# Variants of an antibody Fv against ribonuclease VapC

Target, bacterial ribonuclease VapC: MILRFLLDTNIVSAPVSIRPDPEIVRRIEQHAHECAIGAPVWHELVYGCRRLPRGRRRTALEAYLEEVVRASFPILAYDEAAAAWHGAERARLEELGAAAPYVDGQIAAIARTKGLTLVTANTKDFTRFSELDVEDWSRRRRR

Starting Fv: VH: QVQLVQSGAEVKKPGASVKVSCKAFTPALKLFPIHWVRQAPGQGLEWVGWIRPVLGKTNYAQKFQGRVTMTRDTSISTAYMELSRLRSDDTAVYYCARPFGWWDGLDIWGQGTMVTVSS VL: DIQMTQSPSSVSASVGDRVTIACRASESVGDDLNWYQQRPGKAPQLLIYAADFLESGVPSRFSGSGSGTDFTLTINSLQPEDFATYYCQQYKSTPYTFGGGTKLEIK

Predicted starting complex, target first:
Amino acid sequence: MILRFLLDTNIVSAPVSIRPDPEIVRRIEQHAHECAIGAPVWHELVYGCRRLPRGRRRTALEAYLEEVVRASFPILAYDEAAAAWHGAERARLEELGAAAPYVDGQIAAIARTKGLTLVTANTKDFTRFSELDVEDWSRRRRR
Amino acid sequence: QVQLVQSGAEVKKPGASVKVSCKAFTPALKLFPIHWVRQAPGQGLEWVGWIRPVLGKTNYAQKFQGRVTMTRDTSISTAYMELSRLRSDDTAVYYCARPFGWWDGLDIWGQGTMVTVSS
Amino acid sequence: DIQMTQSPSSVSASVGDRVTIACRASESVGDDLNWYQQRPGKAPQLLIYAADFLESGVPSRFSGSGSGTDFTLTINSLQPEDFATYYCQQYKSTPYTFGGGTKLEIK
């Protein structure tokens, strides 16, 4: 398996949203065999699921996470290499007055140190990170 | 864009089994459940069951429990429905369909497979 | 099993008319209701999901309303291509039962 893409939370969760962006879903289907998520994204998915009230939406998300996400996508660790890059990048960004949310930095670090393209609907949130390849699979991006 | 293409019409005798295939032209089976719905001639739609992706968990309508088996082969992007111990009232068009996303609105349908059970 | 009752079973109308189709569930299904259009000889097509969300590519003359047990599909300004049978479907709990259908005939 050769990985190319690291999926952000809003991308990997699109198939279970009430109004999924059809372009995101199509791209996930097209590239499923070359996609991964980071452990921080897994954390966000589990947390978001457990915050939902009991019901059909929560049940659907639980099934998707267990039967599709865990079964189909490698979950990449925030390891020593990612942590080292992230620490240096965070210091650089703070000196520039461009600090990012901590979780965004973790996701960026995993993608950068694994040589993966980060896929997100919020590409502007990641432009500050050095040498990070970012793609937007949403319909808005293509306009 | 996703297209579901089903196997051809079948004529069977009572007591036999039939296995209908449903091929996706993208790796859609990896991400989404496949539902099976049937329609007897001149009648309405009847939900048969679904099979979920990857782990292959199934759910069947009670009237088919014990006679229907739904399977999938993700290597060839194909889902199957097998119905055994056929009766004349199993004569119907059998559709595969999938939701767009995990919501159960079935927005992509196969063309249907006519199964005729006659002595 | 949740029973879905559609009314009327058939309706005859003219181009430009407003048509409403009712669907009643034997117990509450919340907003977990779909509407499908099926043209003769064709597979069903999703029109509306979650009671009132219009599927992509469906003309705006179609709309859905209702919650709980009583639902309505409305077609404003009927067009010749709307000749079809319409089905509701609940997806609150398995089996995901369909209504009996409403055949719409264009005069």
């Amino acid at each position: 398996m050769i990985l190319r893409f690291l999926l952000d939370t809003n991308i990997v969760s699109a198939p279970v949203s009430i109004r999924p962006d059809p372009e995101i879903v199509r791209r996930i289907e097209q590239h499923a065999h070359e996609c991964a998520i980071g452990a921080p994204v897994w954390h966000e998915l589990v947390y978001g699921c457990r915050r939902l009230p009991r019901g059909r939406r929560r049940t659907a998300l639980e099934a998707y996470l267990e039967e599709v996400v865990r079964a189909s996508f490698p979950i990449l660790a925030y390891d020593e290499a990612a942590a080292a890059w992230h620490g240096a990048e965070r210091a650089r960004l703070e000196e520039l007055g461009a600090a990012a949310p901590y979780v965004d930095g973790q996701i960026a670090a995993i993608a950068r140190t694994k040589g993966l393209t980060l896929v997100t609907a919020n590409t502007k949130d990641f432009t500050r990170f050095s040498e990070l390849d970012v793609e937007d699979w949403s319909r808005r991006r293509r306009r | 864009q996703v297209q579901l293409v089903q196997s051809g019409a079948e004529v069977k005798k009572p007591g036999a089994s039939v296995k209908v295939s449903c091929k996706a032209f993208t790796p859609a089976l990896k991400l989404f459940p496949i539902h099976w719905v049937r329609q007897a001639p001149g009648q309405g739609l009847e939900w048969v069951g679904w099979i979920r992706p990857v782990l292959g968990k199934t759910n069947y309508a009670q009237k088919f429990q014990g006679r229907v088996t739904m399977t999938r082969d993700t290597s060839i992007s194909t889902a199957y429905m097998e119905l055994s111990r056929l009766r004349s009232d199993d004569t119907a068009v059998y559709y595969c369909a999938r939701p767009f996303g995990w919501w159960d609105g079935l927005d992509i349908w196969g063309q249907g497979t006519m199964v005729t059970v006659s002595s | 099993d949740i029973q879905m009752t559609q009314s009327p079973s058939s309706v005859s109308a003219s181009v430009g008319d407003r048509v409403t189709i009712a669907c009643r569930a034997s117990e509450s299904v919340g907003d977990d209701l779909n509407w499908y259009q099926q043209r003769p000889g064709k597979a069903p097509q999703l029109l509306i999901y979650a009671a009132d969300f219009l599927e992509s590519g469906v003309p705006s003359r179609f709309s859905g309303s209702g919650s709980g047990t009583d639902f309505t599909l409305t077609i404003n300004s009927l067009q010749p291509e709307d000749f079809a049978t319409y089905y509701c479907q609940q997806y609150k709990s398995t089996p995901y039962t369909f209504g009996g259908g409403t055949k719409l005939e264009i005069k």

Binder residues carry the prefix VH or VL, and residues without a prefix belong to the target. Numbering is sequential along each chain and follows no antibody scheme. All structures and binding effects here are computed predictions, so experiments could show something different.

The site has a largely nonpolar patch formed by P15, V16, V25, A63, Y64 and V68. Around it lie the helical acids E29 and E67, the basic R56, and a loop running from S17 to P20. In the starting model, VH W102 in CDR-H3 rests on the patch and VH W103 lies along the loop. CDR-H1 faces E29, CDR-H2 faces E67, and the light chain meets R19 and R56.

## Trial 1: VH W102S and VH W103E

Scoring VH W102S with VH W103E predicts far poorer binding than the starting design gives. Before the change, VH W102 makes a backbone hydrogen bond with P15 and contacts V16, A63, Y64 and V68. VH W103 hydrogen-bonds to the S17 backbone and leans on I18.

The variant cannot be placed reliably on the target, so its contacts are unknown. A small serine and a charged glutamate probably cannot cover the surface that the tryptophans do. The starting design stays.

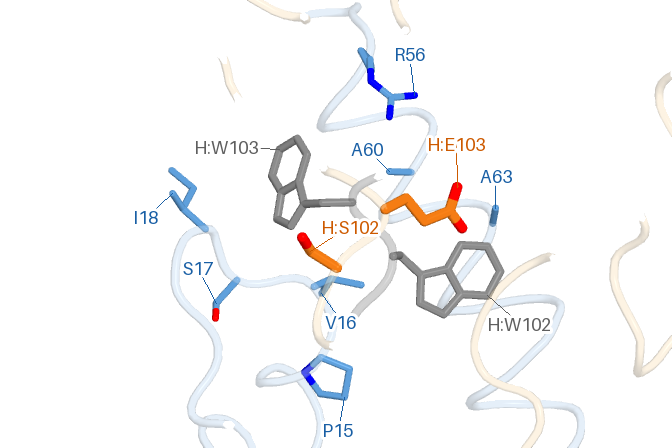
VH W102S and VH W103E near target P15, V16, S17 and I18, with old side chains in gray, new ones in orange and target residues in blue. Throughout, dashed lines are the polar contacts of just the one model drawn; the text counts only contacts that most of the models share.

## Trial 2: VH F32V, VH G101W and VH W102I

The binder receives VH F32V, VH G101W and VH W102I, and the predicted outcome is a large decline in binding. Originally VH F32 in CDR-H1 contacts P15, V25 and E29, while VH G101 only grazes P15, next to VH W102.

Again no trustworthy model of the complex emerges. Losing aromatic surface and crowding the glycine position are both plausible causes, and the trial cannot separate them. None of the changes is kept.

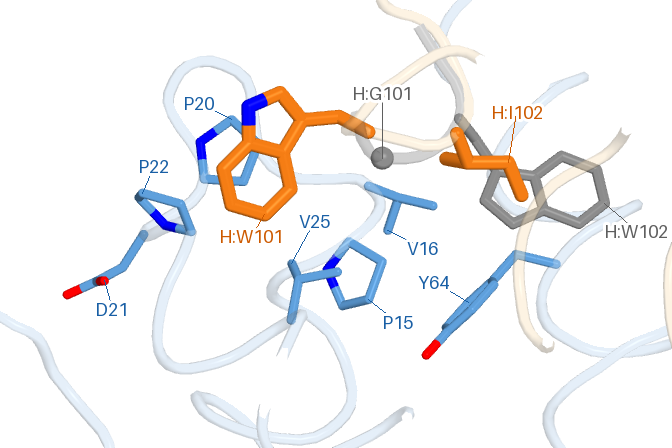
VH W102I and VH G101W with target P15, V16, P20, V25 and Y64.

## Trial 3: VH A28F

The complex bearing VH A28F is predicted to be far tighter than the starting one. The alanine in CDR-H1 hardly reaches E29, whereas the phenylalanine lies against it. Nearby, VH K30 and VH L31 gain backbone hydrogen bonds to E29, and VH P27 meets Q30.

Some packing is lost: VH F100 with P20, VH W102 with P15, and VL Y91 with R56. The larger ring seems to seat CDR-H1 against the helix well enough to outweigh this. The variant becomes the best design so far.

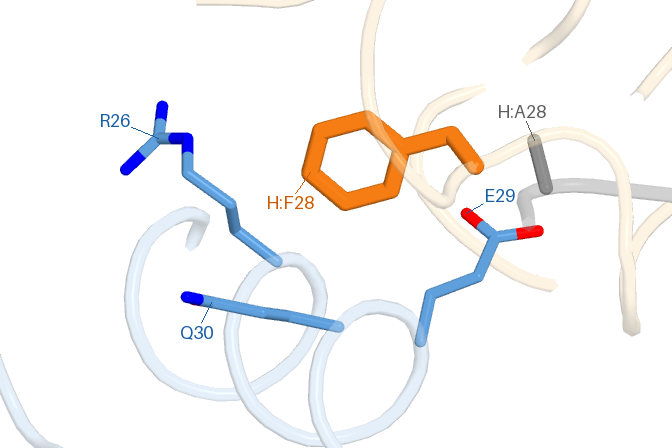
VH A28F beside target R26, E29 and Q30.

## Trial 4: VH L55S, VH D104T and VL F53S

If VH L55S, VH D104T and VL F53S are applied, binding is expected to go up. In CDR-H2, VH L55 rests on E67 and A71, while the serine gives up A71 and hydrogen-bonds to E67. In CDR-L2, VL S53 likewise replaces packing against R19 with a hydrogen bond. VH D104, paired with R56 at the start, has no stable partner by this stage, and the threonine reaches P20.

CDR-H1 also adjusts. VH T26 hydrogen-bonds to E29 as the backbone bonds from VH K30 and VH L31 disappear, and VH F28 extends to A32 and V68. Small hydroxyl groups may suit the charged rim better than hydrophobic ones, though no single change can be credited. All three are carried forward.

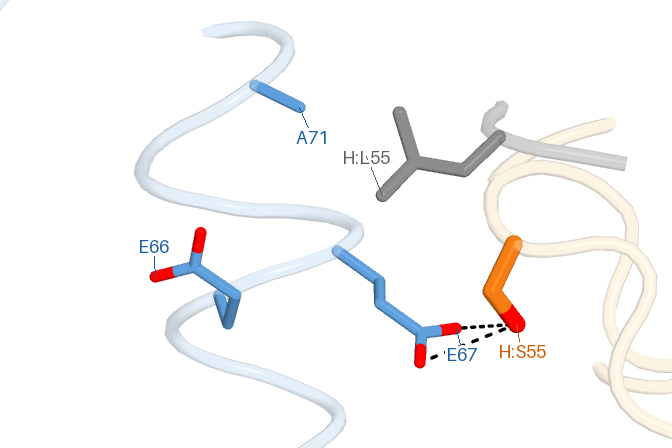
VH L55S beside target E66, E67 and A71.

## Trial 5: VH P27K, VH W102F and VL S53E

Together, VH P27K, VH W102F and VL S53E make predicted binding much weaker. VH F102 keeps the backbone bond to P15 and the contacts with V16 and Y64, but falls short of A60 and A63. VH K27 only brushes E29, where proline sat against E29 and Q30, and the VH T26 hydrogen bond is lost.

VL E53 forms a salt bridge with R19, yet VL Y49 and VL A50 let go of that arginine. The new charge pair apparently cannot offset these losses, and the changes are dropped.

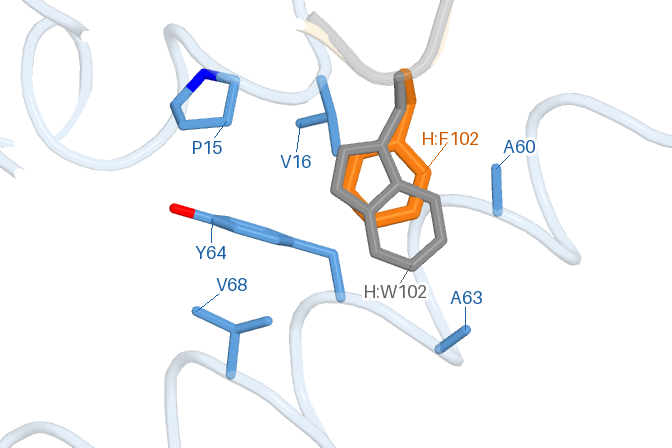
VH W102F among target P15, V16, A60, A63, Y64 and V68.

## Trial 6: VL K92D

Scoring VL K92D predicts essentially unchanged binding. This CDR-L3 position keeps its backbone hydrogen bond to R56, and the aspartate adds a salt bridge. VH P27 also gains a backbone hydrogen bond to H33.

The added contacts bring no clear benefit, perhaps because pairing charges barely repays the cost of removing their water. The best design so far retains lysine.

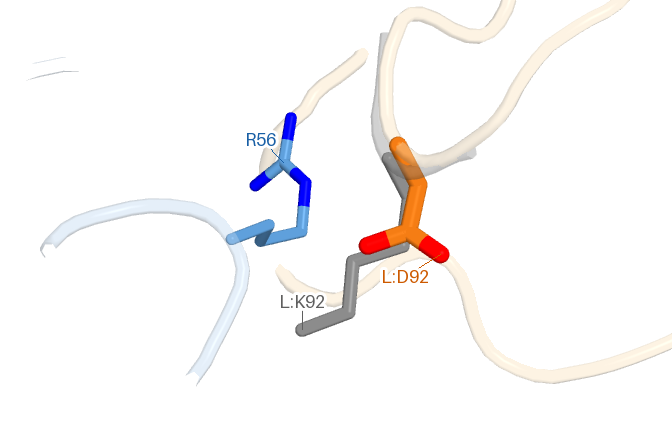
VL K92D beside target R56.

## Trial 7: VL D52E

The change is VL D52E, and computed binding stays about the same. The aspartate in CDR-L2 forms a salt bridge with R19, while the longer glutamate makes only glancing contact. This suggests that the bridge contributes little overall. The change is not kept.

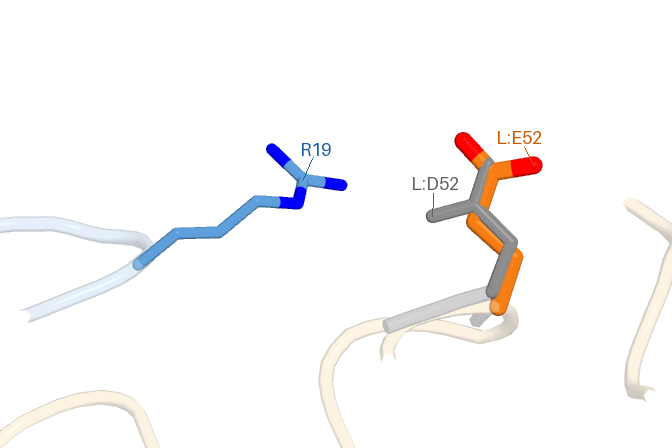
VL D52E beside target R19.

## Trial 8: VH S55K and VL A50W

With VH S55K and VL A50W, the modelled complex is likely far looser than with the best design so far. VH K55 still touches E67, but loses the serine's hydrogen bond and forms no salt bridge. VL W50 lies against I18 and R19, at the cost of the alanine's backbone bond to R19.

Elsewhere, VH T26 releases E29 and VH F28 leaves V68 and F73. Extra bulk at the rim may shift the Fv enough to unseat CDR-H1. Both changes are set aside.

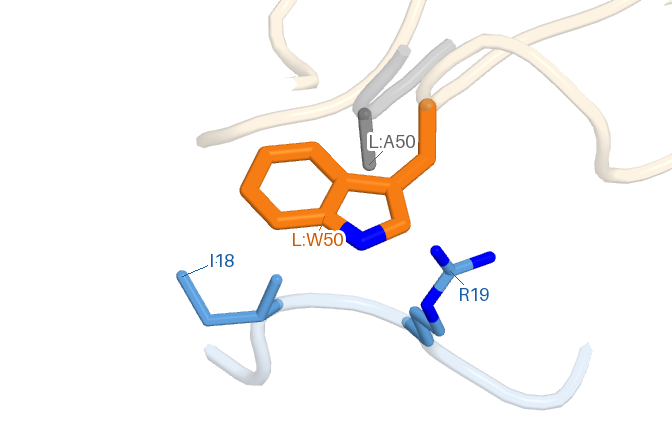
VL A50W beside target I18 and R19.

## Trial 9: VH T26H and VH W102N

If the binder takes VH T26H and VH W102N, predicted binding falls sharply. VH N102 preserves the backbone bond with P15 and still touches V16, but loses A60, A63 and Y64. VH H26 does not replace the threonine's hydrogen bond to E29, and VH F28 slips off V68 and S72.

Either change could be responsible. As in trial 5, the backbone bond survives in a much poorer variant, which suggests that the tryptophan's side chain matters in its own right. Neither change is retained.

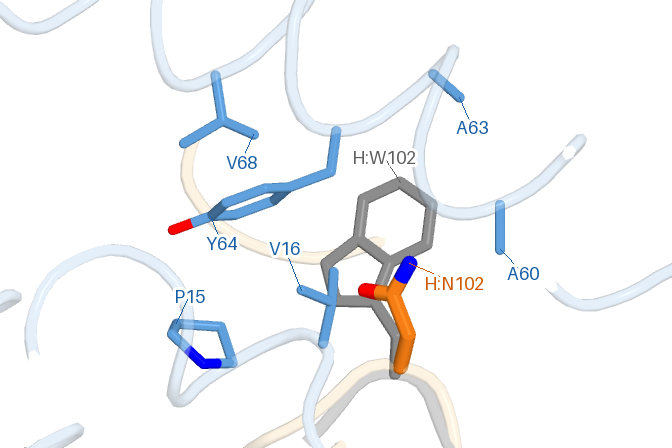
VH W102N among target P15, V16, A60, A63, Y64 and V68.

## Trial 10: VH T26G

VH T26G makes modelled binding weaker. Glycine has no hydroxyl, and the hydrogen bond to E29 disappears. VH F28 also loses V68 and F73, and VH L31 loses P15, although VL K92 gains packing against R56.

Since this change comes alone, the cost traces to this position, where threonine probably helps hold CDR-H1 in place. VH T26 stays.

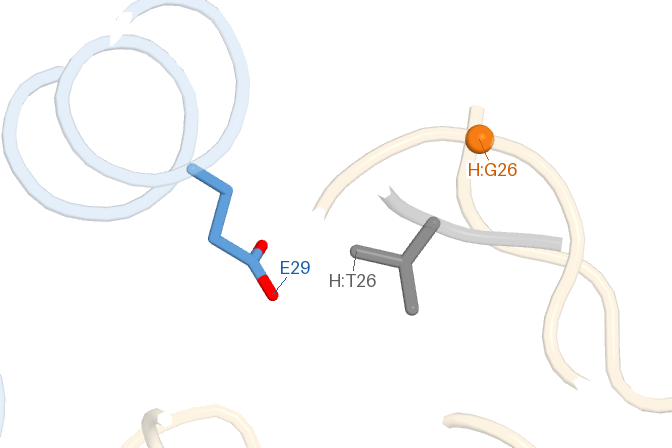
VH T26G beside target E29.

## Trial 11: VH F100H, VH W103R and VL S93R

Scoring VH F100H, VH W103R and VL S93R predicts much poorer binding. In the best design so far, VH W103 hydrogen-bonds to the V16 backbone and contacts V16, I18, R56, R57 and A60. Arginine keeps only the packing with I18 and R57, and brings positive charge close to R56 and R57, which probably repel it.

VH H100 holds P20 but loses P22, and neither VL S93 nor VL R93 engages the target steadily. The separate effects are unresolved, and all three changes are dropped.

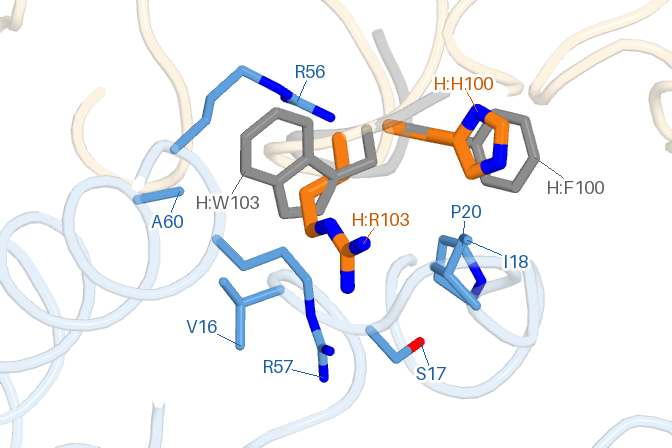
VH W103R and VH F100H with target V16, I18, P20, R56 and R57.

## Trial 12: VH P27R, VH L31G and VH T104N

The binder receives VH P27R, VH L31G and VH T104N, and the computed outcome is a decline in binding. VH L31 fits against P15, I28 and E29, whereas glycine merely skims E67 and V68. VH R27 loses Q30 and most of its contact with E29.

VH N104 keeps P20 and adds a hydrogen bond to the I18 backbone, while VH F32 moves from V25 to Y64 and V68. The lost CDR-H1 packing seems to outweigh these gains, and the best design so far stands.

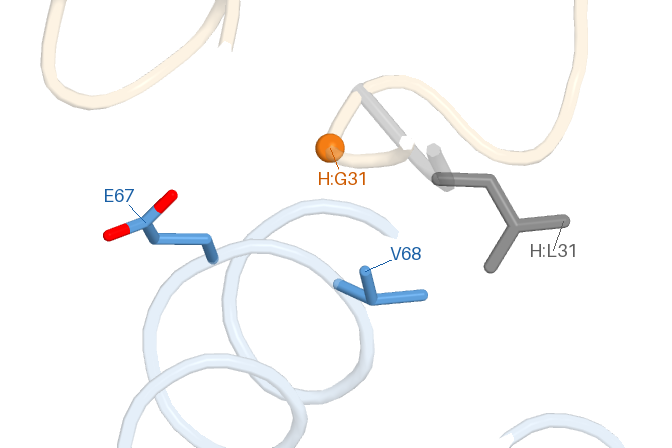
VH L31G near target E67 and V68, with the old binder laid onto the new pose.

## Trial 13: VH L29F and VL K92Y

The complex bearing VH L29F and VL K92Y is predicted to be tighter than with the best design so far. VL Y92 keeps the backbone bond to R56 and adds packing against it, a common pairing of an aromatic ring with arginine. Neither VH L29 nor VH F29 has a lasting target contact, and VH W102 loses A60.

The tyrosine offers the more visible explanation, but an indirect effect of VH F29 on the shape of CDR-H1 is also possible. Both changes are carried forward.

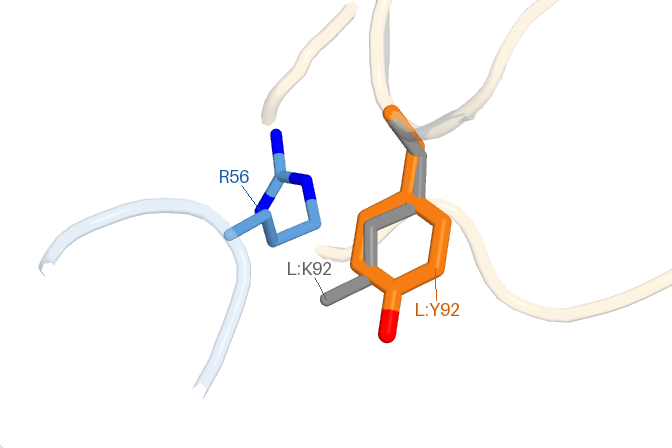
VL K92Y beside target R56.

## Trial 14: VH V54I and VH G101V

If VH V54I and VH G101V are applied, binding is expected to drop steeply. VH I54 extends the valine's contact with E67 to V68 and A71. VH V101 presses on P15 and P20, which the glycine only grazes. Meanwhile VH F28 loses F73 and VH T104 loses P20.

These contacts alone do not explain so large a drop. CDR-H3 may need glycine's small size or backbone freedom, which would also fit trial 2, but neither trial isolates that position. The changes are not kept.

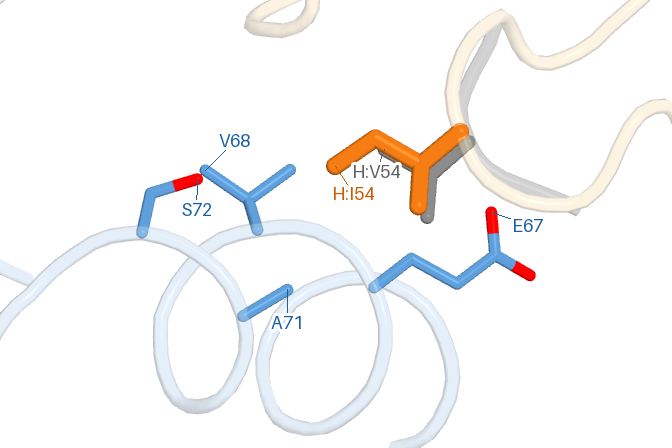
VH V54I beside target E67, V68, A71 and S72.

## The final design and what the target wants

The best design overall comes from trial 13 and is predicted to bind far better than the start. It carries VH A28F, VH L29F, VH L55S, VH D104T, VL F53S and VL K92Y.

Final Fv: VH: QVQLVQSGAEVKKPGASVKVSCKAFTPFFKLFPIHWVRQAPGQGLEWVGWIRPVSGKTNYAQKFQGRVTMTRDTSISTAYMELSRLRSDDTAVYYCARPFGWWTGLDIWGQGTMVTVSS VL: DIQMTQSPSSVSASVGDRVTIACRASESVGDDLNWYQQRPGKAPQLLIYAADSLESGVPSRFSGSGSGTDFTLTINSLQPEDFATYYCQQYYSTPYTFGGGTKLEIK

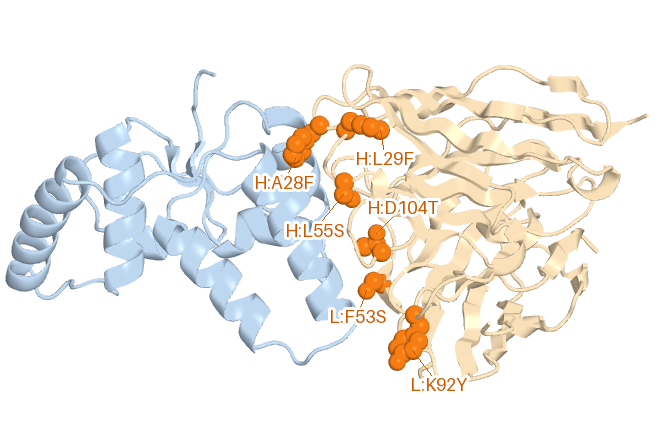
The whole final complex, with the target in pale blue, the binder in pale orange and side chains that differ from the start as orange spheres.

The predictions favor an aromatic center in CDR-H3, with VH W102 on V16, A63 and Y64, VH W103 beside R56 and R57, and VH F100 on P20 and P22. Every variant that replaces one of these or VH G101 fares far worse, though always alongside other changes.

The clearest single-position evidence is in CDR-H1, where the models favor a large ring at VH F28 and a hydrogen bond from VH T26 to E29. VH P27, VH L31 and VH F32 supply the neighboring nonpolar contacts.

At the charged rim, the favored combinations place small hydroxyl side chains at VH S55 and VL S53, facing E67 and R19, and an aromatic at VL Y92 against R56. Salt bridges from VH R52, VH R98 and VL D32 are present but untested, while adding one through VL K92D or losing one through VL D52E changes little.

The predictions argue against shrinking the central aromatics, stripping side chains from CDR-H1, adding bulk at VH G101 or VL A50, and bringing positive charge to the VH W103 position beside R56 and R57.